# Editing a nanobody against a DUF4160 domain-containing protein

The starting design was a 122-residue nanobody (VHH) modelled against a DUF4160 domain-containing protein from Pseudomonadota.

Target sequence: MPKLYEYFGLIIMFYANEHEPVHVHGKIQDRESRAEIIVINGVVSEIRYTAVGGRAPLHLNEMHYFEEITRARADDIIAKWIDFFVLHKHITPERITRRLK

Starting nanobody: QVQLVESGGGSVQAGGSLRLSCAASGSTDPFGSMGWYRQAPGKQRELVAAISYIGLTVYADFVKGRFTISRDNAKNTVYLQMNSLKPEDTAVYYCKASRLIDAERGYFDDYWGQGTQVTVSS

The predicted pose of the binder on its target:
Amino acid sequence: MPKLYEYFGLIIMFYANEHEPVHVHGKIQDRESRAEIIVINGVVSEIRYTAVGGRAPLHLNEMHYFEEITRARADDIIAKWIDFFVLHKHITPERITRRLK
Amino acid sequence: QVQLVESGGGSVQAGGSLRLSCAASGSTDPFGSMGWYRQAPGKQRELVAAISYIGLTVYADFVKGRFTISRDNAKNTVYLQMNSLKPEDTAVYYCKASRLIDAERGYFDDYWGQGTQVTVSS
Repeated sequence: MPKLYEYFGLIIMFYANEHEPVHVHGKIQDRESRAEIIVINGVVSEIRYTAVGGRAPLHLNEMHYFEEITRARADDIIAKWIDFFVLHKHITPERITRRLK
Repeated sequence: QVQLVESGGGSVQAGGSLRLSCAASGSTDPFGSMGWYRQAPGKQRELVAAISYIGLTVYADFVKGRFTISRDNAKNTVYLQMNSLKPEDTAVYYCKASRLIDAERGYFDDYWGQGTQVTVSS
């Protein structure tokens, strides 16, 4: 799976479901959450978070970090989705060491 | 066996319009990206426009505002509406459909149509 970011222990990555809405997974150890980025008229309108079947949920502080990076990088995630799934470009992961709020 | 069939090419005067279509058959699984590439004599094949299954689009810089890509997932068909055509747009236009095979390696199966000629006269 293509990795996008490392953020305070979380690995943010794409899964292989190119037919679903733009989404990323945040993973740390055996815990995981999914974020779906809703785009309307080319603009991010909403981010929806869901559990992943068969996986433990992120702890509250980990979920907070996941929300921070998905909100701060929503446009970049969409650009990387196009780069990977449409243009077949390699994604170079970014390690983010500063808090994104 | 996967087959891509382009249609809608032809000859037009500069400033005219054409609509290209490409229907994909021979697969029960949907494709991921679909798109259009073009090749003029003596030049390399270049991206014109591409569209994801969910409708995210990308256009080459030279297209800017003149062409519109769309797709119909129920028909496995991609379209290219080409407006304000210029002689420089003269090329063979190829349909491409792709399917992800290995996400870790970034490996895709690519399928190509036979091409359709677009000729734009001054």

With each chain numbered sequentially rather than by an antibody scheme, CDR1 residues P30 and F31 hydrogen-bonded through their backbones to target H19, while S33 met target V86. In CDR2, Y53 lay against H19, I54 against P21 and V22, and L56 and V58 along the target helix bearing W81, I82 and L87. In CDR3, L100, A103 and F108 together covered target A16, F84, F85 and H88.

All structures and binding outcomes here were computed, and none was checked by experiment. Each step edited the nanobody and was compared with the parent, meaning the best design up to that point.

## 1. Y53N

Y53 in CDR2 rested against target H19. The Y53N change was predicted to hurt binding badly. Asparagine kept the contact and added a hydrogen bond to H19, and I54 reached target W81, but P30 and F31 lost their backbone bonds to H19. The tyrosine ring may have held that histidine in position for CDR1.

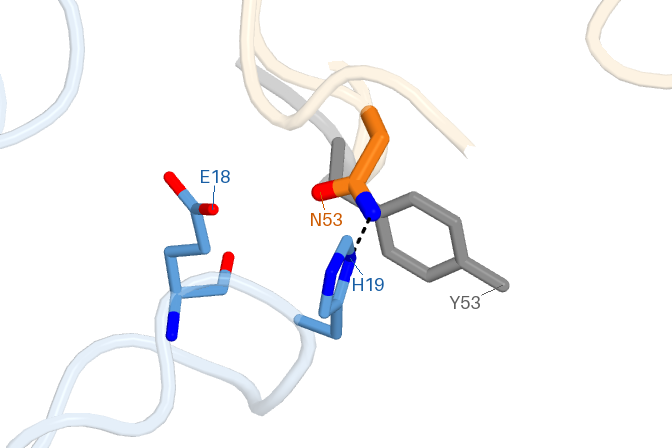
Y53N beside target E18 and H19, with the old side chain gray, the new one orange and target residues blue. Only one of the repeated predictions is pictured each time, with dashes for its possible hydrogen bonds; a bond that most other predictions lack is treated as absent in the text.

## 2. Y53R/S98A

This step replaced Y53 again, along with S98 in CDR3, which grazed target H88. The predicted consequence was much worse binding. A98 remained marginal, and R53 and I54 both touched H19, yet the CDR1 backbone bonds to it vanished. The resemblance to step 1 suggested the missing tyrosine, though the two edits were not separated.

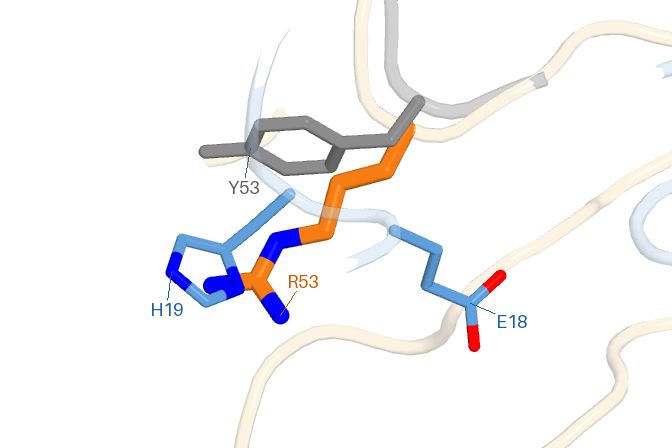
Y53R near target E18 and H19.

## 3. S33L

The small S33 in CDR1 sat against target V86. With S33L adopted, the target was expected to be held far more weakly. The complex could not be modelled reliably, so there were no new contacts to interpret. Leucine may simply have been too big for the space.

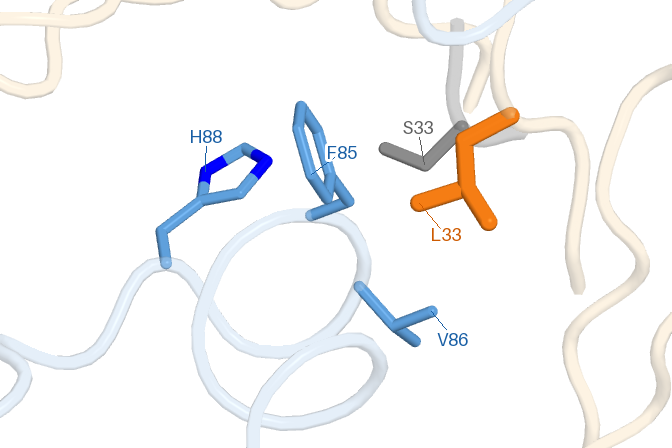
S33L with target F85, V86 and H88.

## 4. Y53I

Here Y53, the ring against target H19, became a branched hydrophobic residue. The Y53I change hurt predicted binding. Isoleucine still touched H19 and binder L47 reached target L87, but both CDR1 backbone bonds disappeared again. Polar, charged and aliphatic replacements had now shared that loss, pointing to a need for tyrosine's shape.

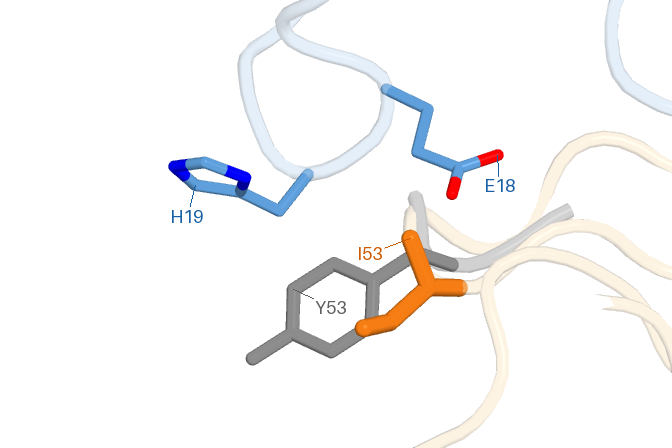
Y53I next to target E18 and H19.

## 5. G32S

G32 in CDR1 only brushed target E18 and H19. For G32S, modelled binding worsened sharply. Serine pressed against E18, as did binder L100, while the backbone bonds from P30 and F31 to H19 and from L100 to E18 were lost. Even a small side chain apparently crowded this target loop.

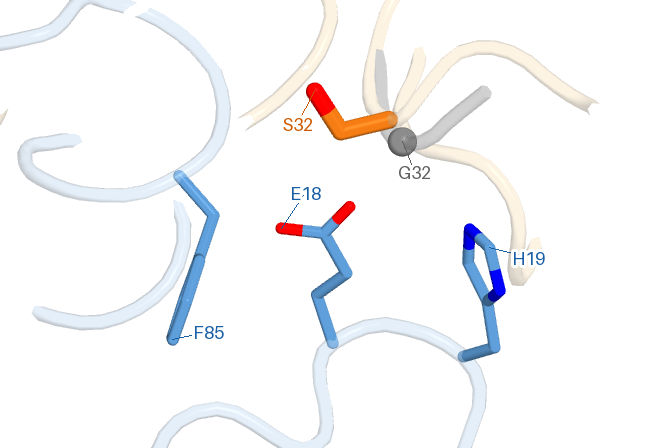
G32S with target E18, H19 and F85.

## 6. A50Q

A50 in CDR2 made slight contact with target V86. A design adopting A50Q was predicted to hold the target more weakly. Glutamine lay against V86 and hydrogen-bonded to its backbone, so the contacts did not explain the decline. Burying a polar amide may have cost more than the bond returned.

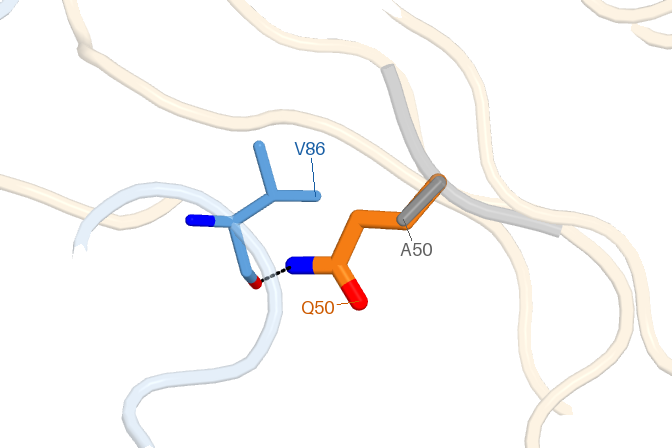
A50Q beside target V86.

## 7. G106R

G106 in CDR3 scarcely reached target F84. The G106R change was predicted to help binding, and it became the parent. Arginine extended across target F84, K89 and H90 and hydrogen-bonded to the H88 backbone, while binder A103 gained contact with F84. Its long chain and hydrogen-bonding tip seemed suited to surface that glycine had left uncovered.

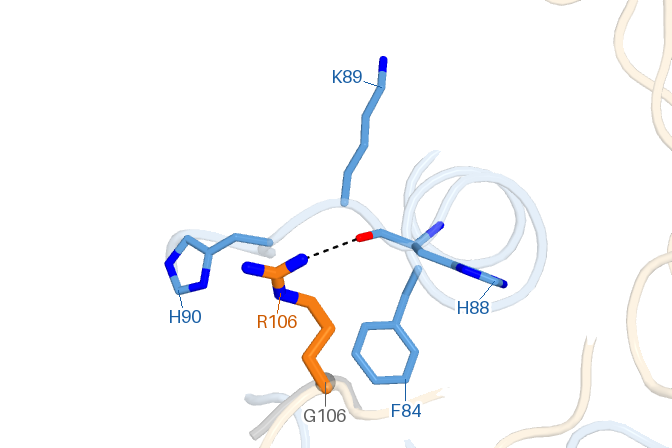
G106R with target F84, H88, K89 and H90.

## 8. E104I

E104 in CDR3 hydrogen-bonded to the backbone of target M1. Under E104I, computed binding held roughly steady, and the parent stayed. Isoleucine lost the bond and only skimmed M1, suggesting that this link to the target's terminus contributed little.

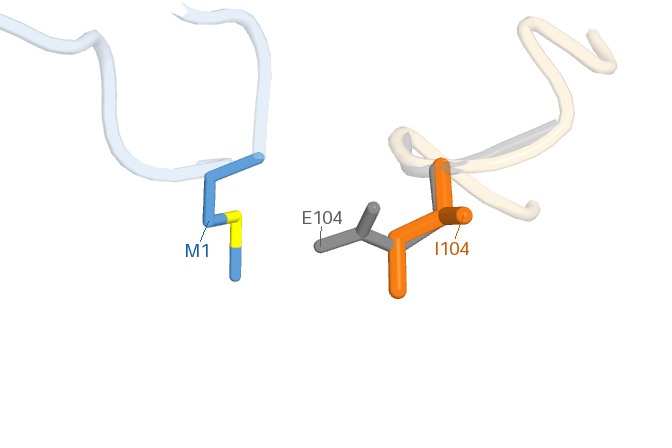
E104I near target M1.

## 9. E104D

This edit shortened E104, the partner of the target M1 backbone, while keeping its charge. With E104D, the target was expected to be held about equally tightly, so the parent was retained. Aspartate preserved the hydrogen bond. Since keeping and losing that bond gave similar results, the position looked tolerant.

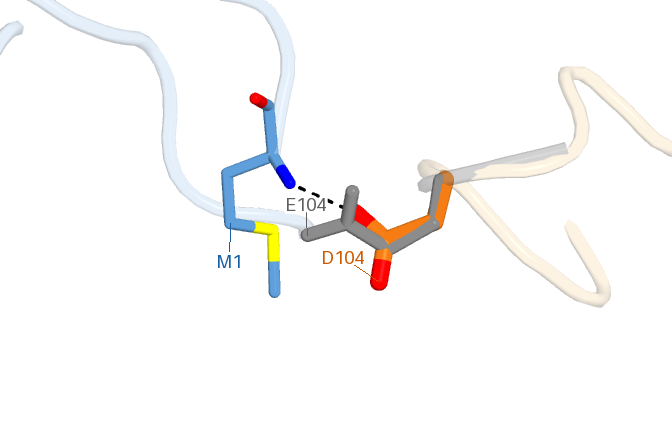
E104D near target M1.

## 10. A103I

In the parent, A103 in CDR3 touched target F84. The A103I change helped predicted binding and was carried forward. Isoleucine contacted target M1, P2, Y15, A16 and F84, and binder F108 regained contact with F85. The larger side chain probably filled a hydrophobic hollow that alanine had only partly occupied.

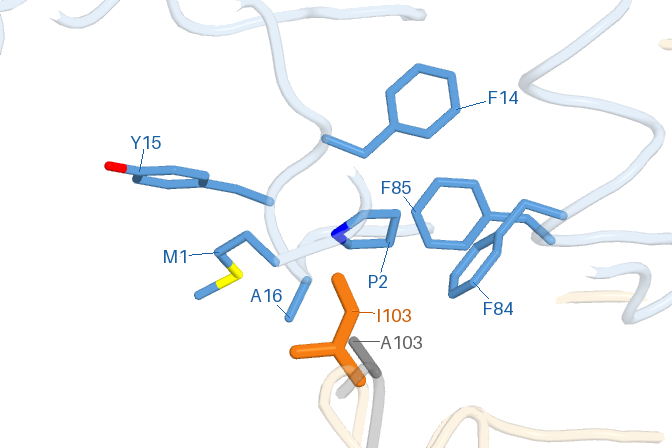
A103I among target M1, P2, F14, Y15, A16, F84 and F85.

## 11. V58A/I103F

V58 in CDR2 lay against target I82 and L87, and I103 contacted target M1, P2, Y15, A16 and F84. Together, the edits made predicted binding much worse. A58 kept L87 but lost I82, whereas F103 added F14 and F85, and binder E104 settled against M1. A gap beside the helix, an overfilled hollow or both could have been responsible.

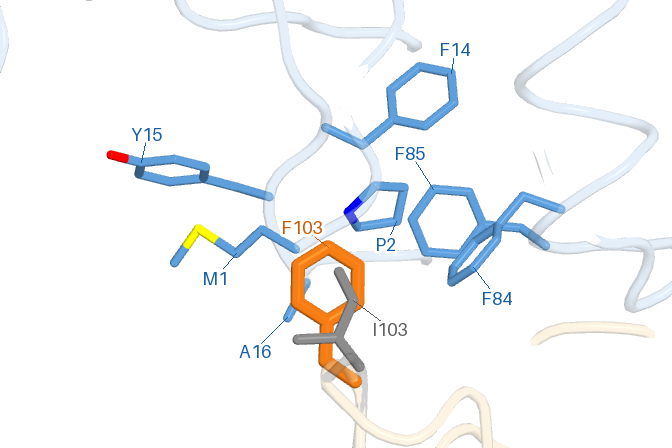
I103F among target M1, P2, F14, Y15, A16, F84 and F85.

## 12. D29F/V58T

D29 in CDR1 had no consistent contact with the target, while V58 met target I82 and L87. Adopting D29F/V58T was predicted to tighten the hold, and this design became the parent. F29 also lacked a stable contact, and threonine, similar in shape to valine, kept both helix partners. The contacts left the gain unexplained, and neither edit could be credited alone.

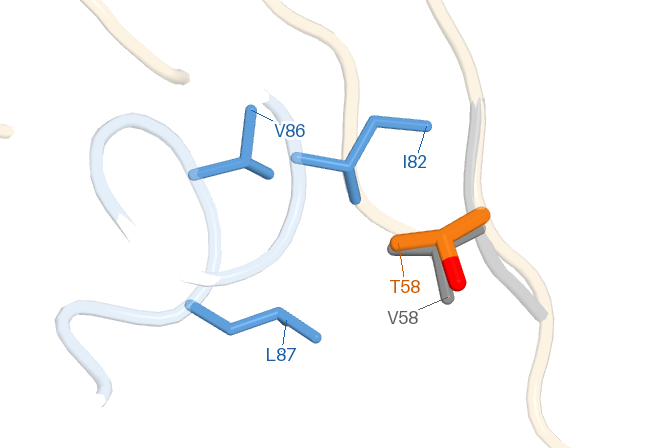
V58T with target I82, V86 and L87.

## 13. S52Y

S52 in CDR2 lightly touched target W81 and V86. The S52Y change was predicted to hurt binding. Tyrosine contacted E18, W81 and V86 and hydrogen-bonded to the backbones of E18 and E20, while binder I54 reached E20 and L56 reached V39. However, F31 lost its bond to H19 and L56 left W81, so the ring probably made room by displacing its neighbours.

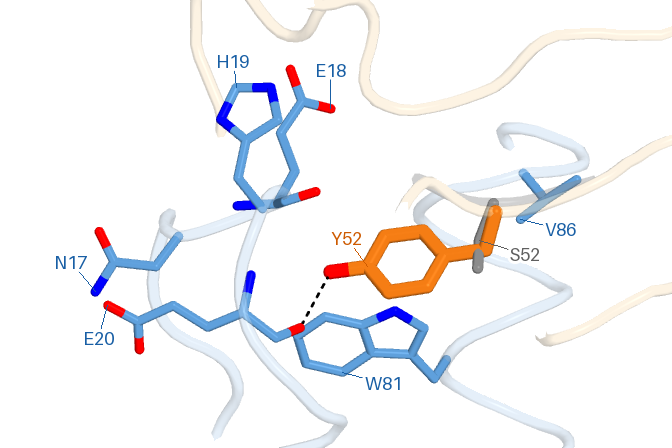
S52Y with target N17, E18, H19, E20, W81 and V86.

## 14. S98T

S98 in CDR3 was just within reach of target H88. With S98T, modelled binding was essentially unchanged, and the edit was not kept. Threonine made fuller contact with H88, but one extra methyl group evidently added little.

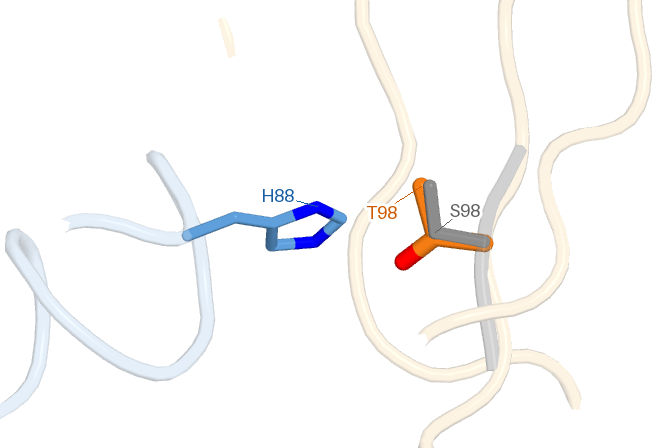
S98T beside target H88.

## 15. S52Y/E104D

This step combined edits at S52, which grazed target W81 and V86, and E104, bonded to the target M1 backbone. With both adopted, the target was expected to be held more weakly. D104 kept its bond, and Y52 made the same contacts as in step 13, with F31 again losing its H19 bond and L56 losing W81. Because E104D alone had been neutral, the tyrosine was the likely cause.

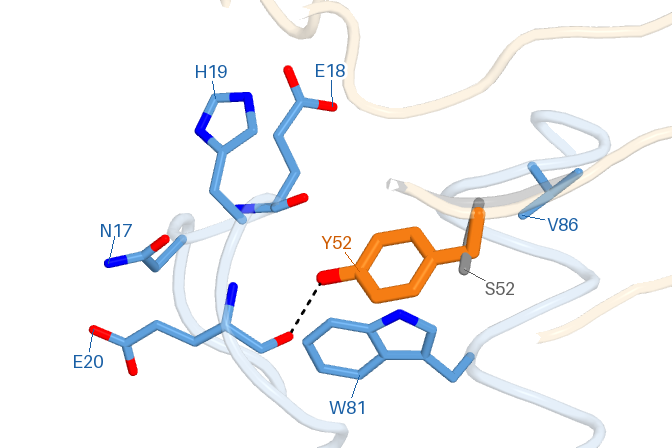
S52Y, from the combined edit, with target N17, E18, H19, E20, W81 and V86.

## 16. R106G

R106 spanned target F84, K89 and H90 and bonded to the H88 backbone. Changing it back to glycine hurt predicted binding. Only a faint contact with F84 remained, supporting the idea that arginine's reach still mattered after the later edits.

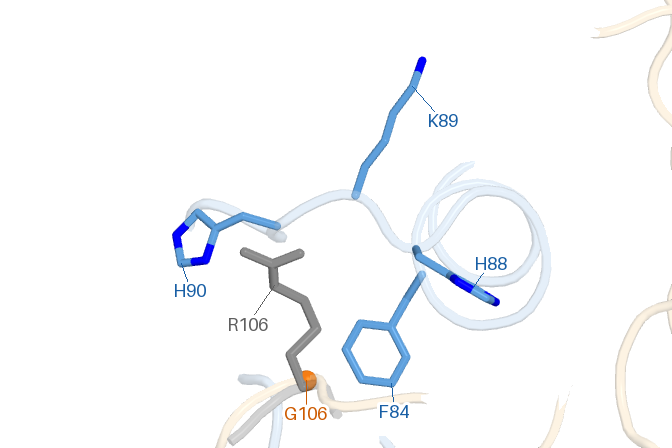
R106G with target F84, H88, K89 and H90.

## 17. L100K/I103Y

L100 in CDR3 touched target A16 and F85 and made a backbone bond to E18, while I103 occupied the hollow between target M1 and F84. For this pair, computed binding worsened greatly. K100 traded leucine's contacts for a bond to the A16 backbone. Y103 gained F85 and a bond to E18 but lost P2 and Y15, while binder F108 left F84 and F85, and R106 left K89. Charge and extra bulk probably disrupted this hydrophobic cluster, though their shares were unknown.

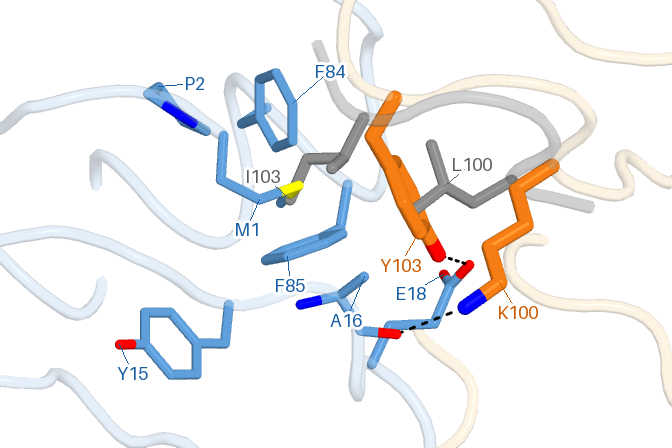
L100K/I103Y with target M1, P2, Y15, A16, E18, F84 and F85.

## 18. G32A/F108W

G32 sat close to target E18 and H19, and F108 in CDR3 lay against target F84, F85 and H88. A design adopting G32A/F108W was predicted to hold the target far more weakly. A32 pressed on E18 and F31 lost its H19 bond, echoing step 5. W108 gained a hydrogen bond to H88 but lost F85, and R106 lost K89. Either enlargement could have disturbed the fit.

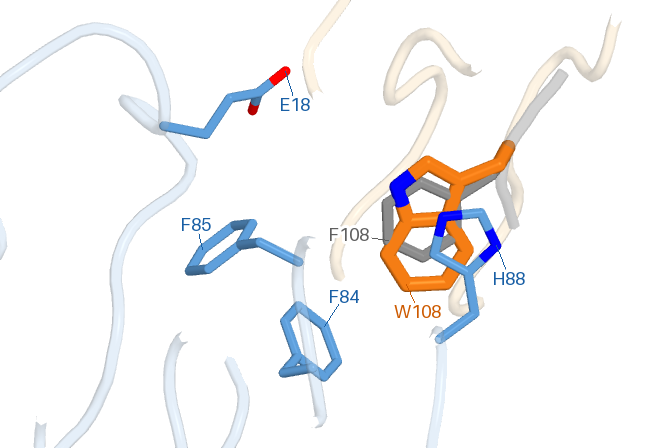
F108W with target E18, F84, F85 and H88.

## 19. L56R

L56 in CDR2 nestled against target I78, W81 and I82. The L56R change was predicted to hurt binding severely. Arginine only skimmed I78 and I82, and farther away F31 lost its H19 bond and R106 lost K89. A charged side chain was probably a poor match for this nonpolar helix face, shifting the whole nanobody slightly.

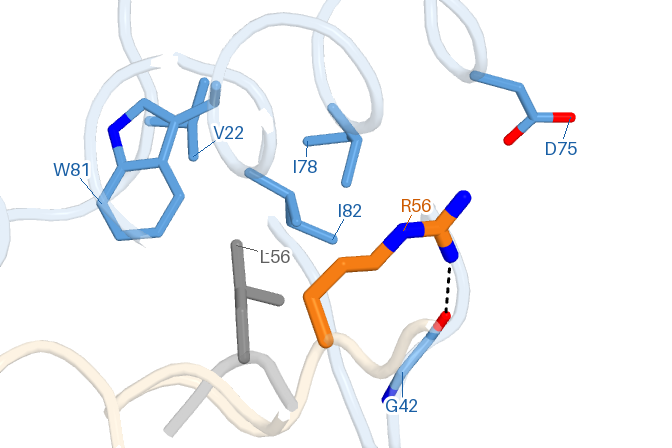
L56R with target V22, G42, D75, I78, W81 and I82.

## The best design and what the target favors

The best design came from step 12 and carried D29F/V58T/A103I/G106R. It was predicted to bind far better than the start, with a confidently modelled interface.

Final nanobody: QVQLVESGGGSVQAGGSLRLSCAASGSTFPFGSMGWYRQAPGKQRELVAAISYIGLTTYADFVKGRFTISRDNAKNTVYLQMNSLKPEDTAVYYCKASRLIDIERRYFDDYWGQGTQVTVSS

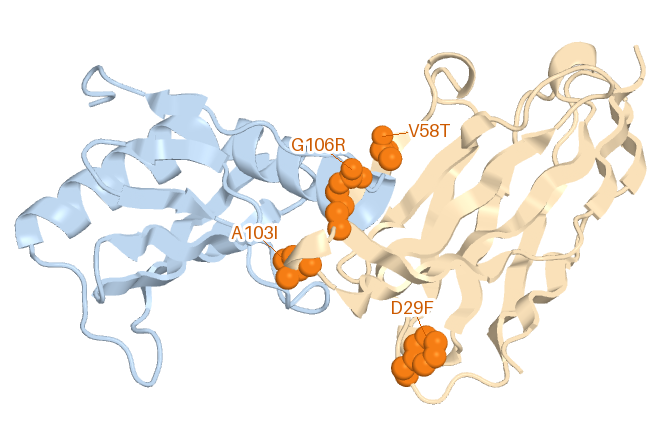
The final complex, with the target pale blue, the nanobody pale orange and side chains that differ from the start as orange spheres.

The predictions favored hydrophobic side chains of the right size on the target's nonpolar surface. Binder L56 suited I78, W81 and I82, while L100, I103 and F108 covered the region around A16, F84 and F85. Threonine at binder position 58 kept contact with I82 and L87, although its benefit could not be separated from D29F. At the edge, the long R106 reached target H88, K89 and H90, whereas positions 98 and 104 looked fairly tolerant.

Around target E18 and H19, the predictions favored keeping binder Y53, G32 and the backbone bond from F31 to H19, which was missing in many of the designs predicted to be weaker. They also favored small residues at binder positions 33, 50 and 52, facing target V86. They argued against charge at 56 and, less certainly because those edits came in pairs, against lysine at 100 and larger rings at 103 or 108. Extra hydrogen bonds did not make up for disturbing the existing fit.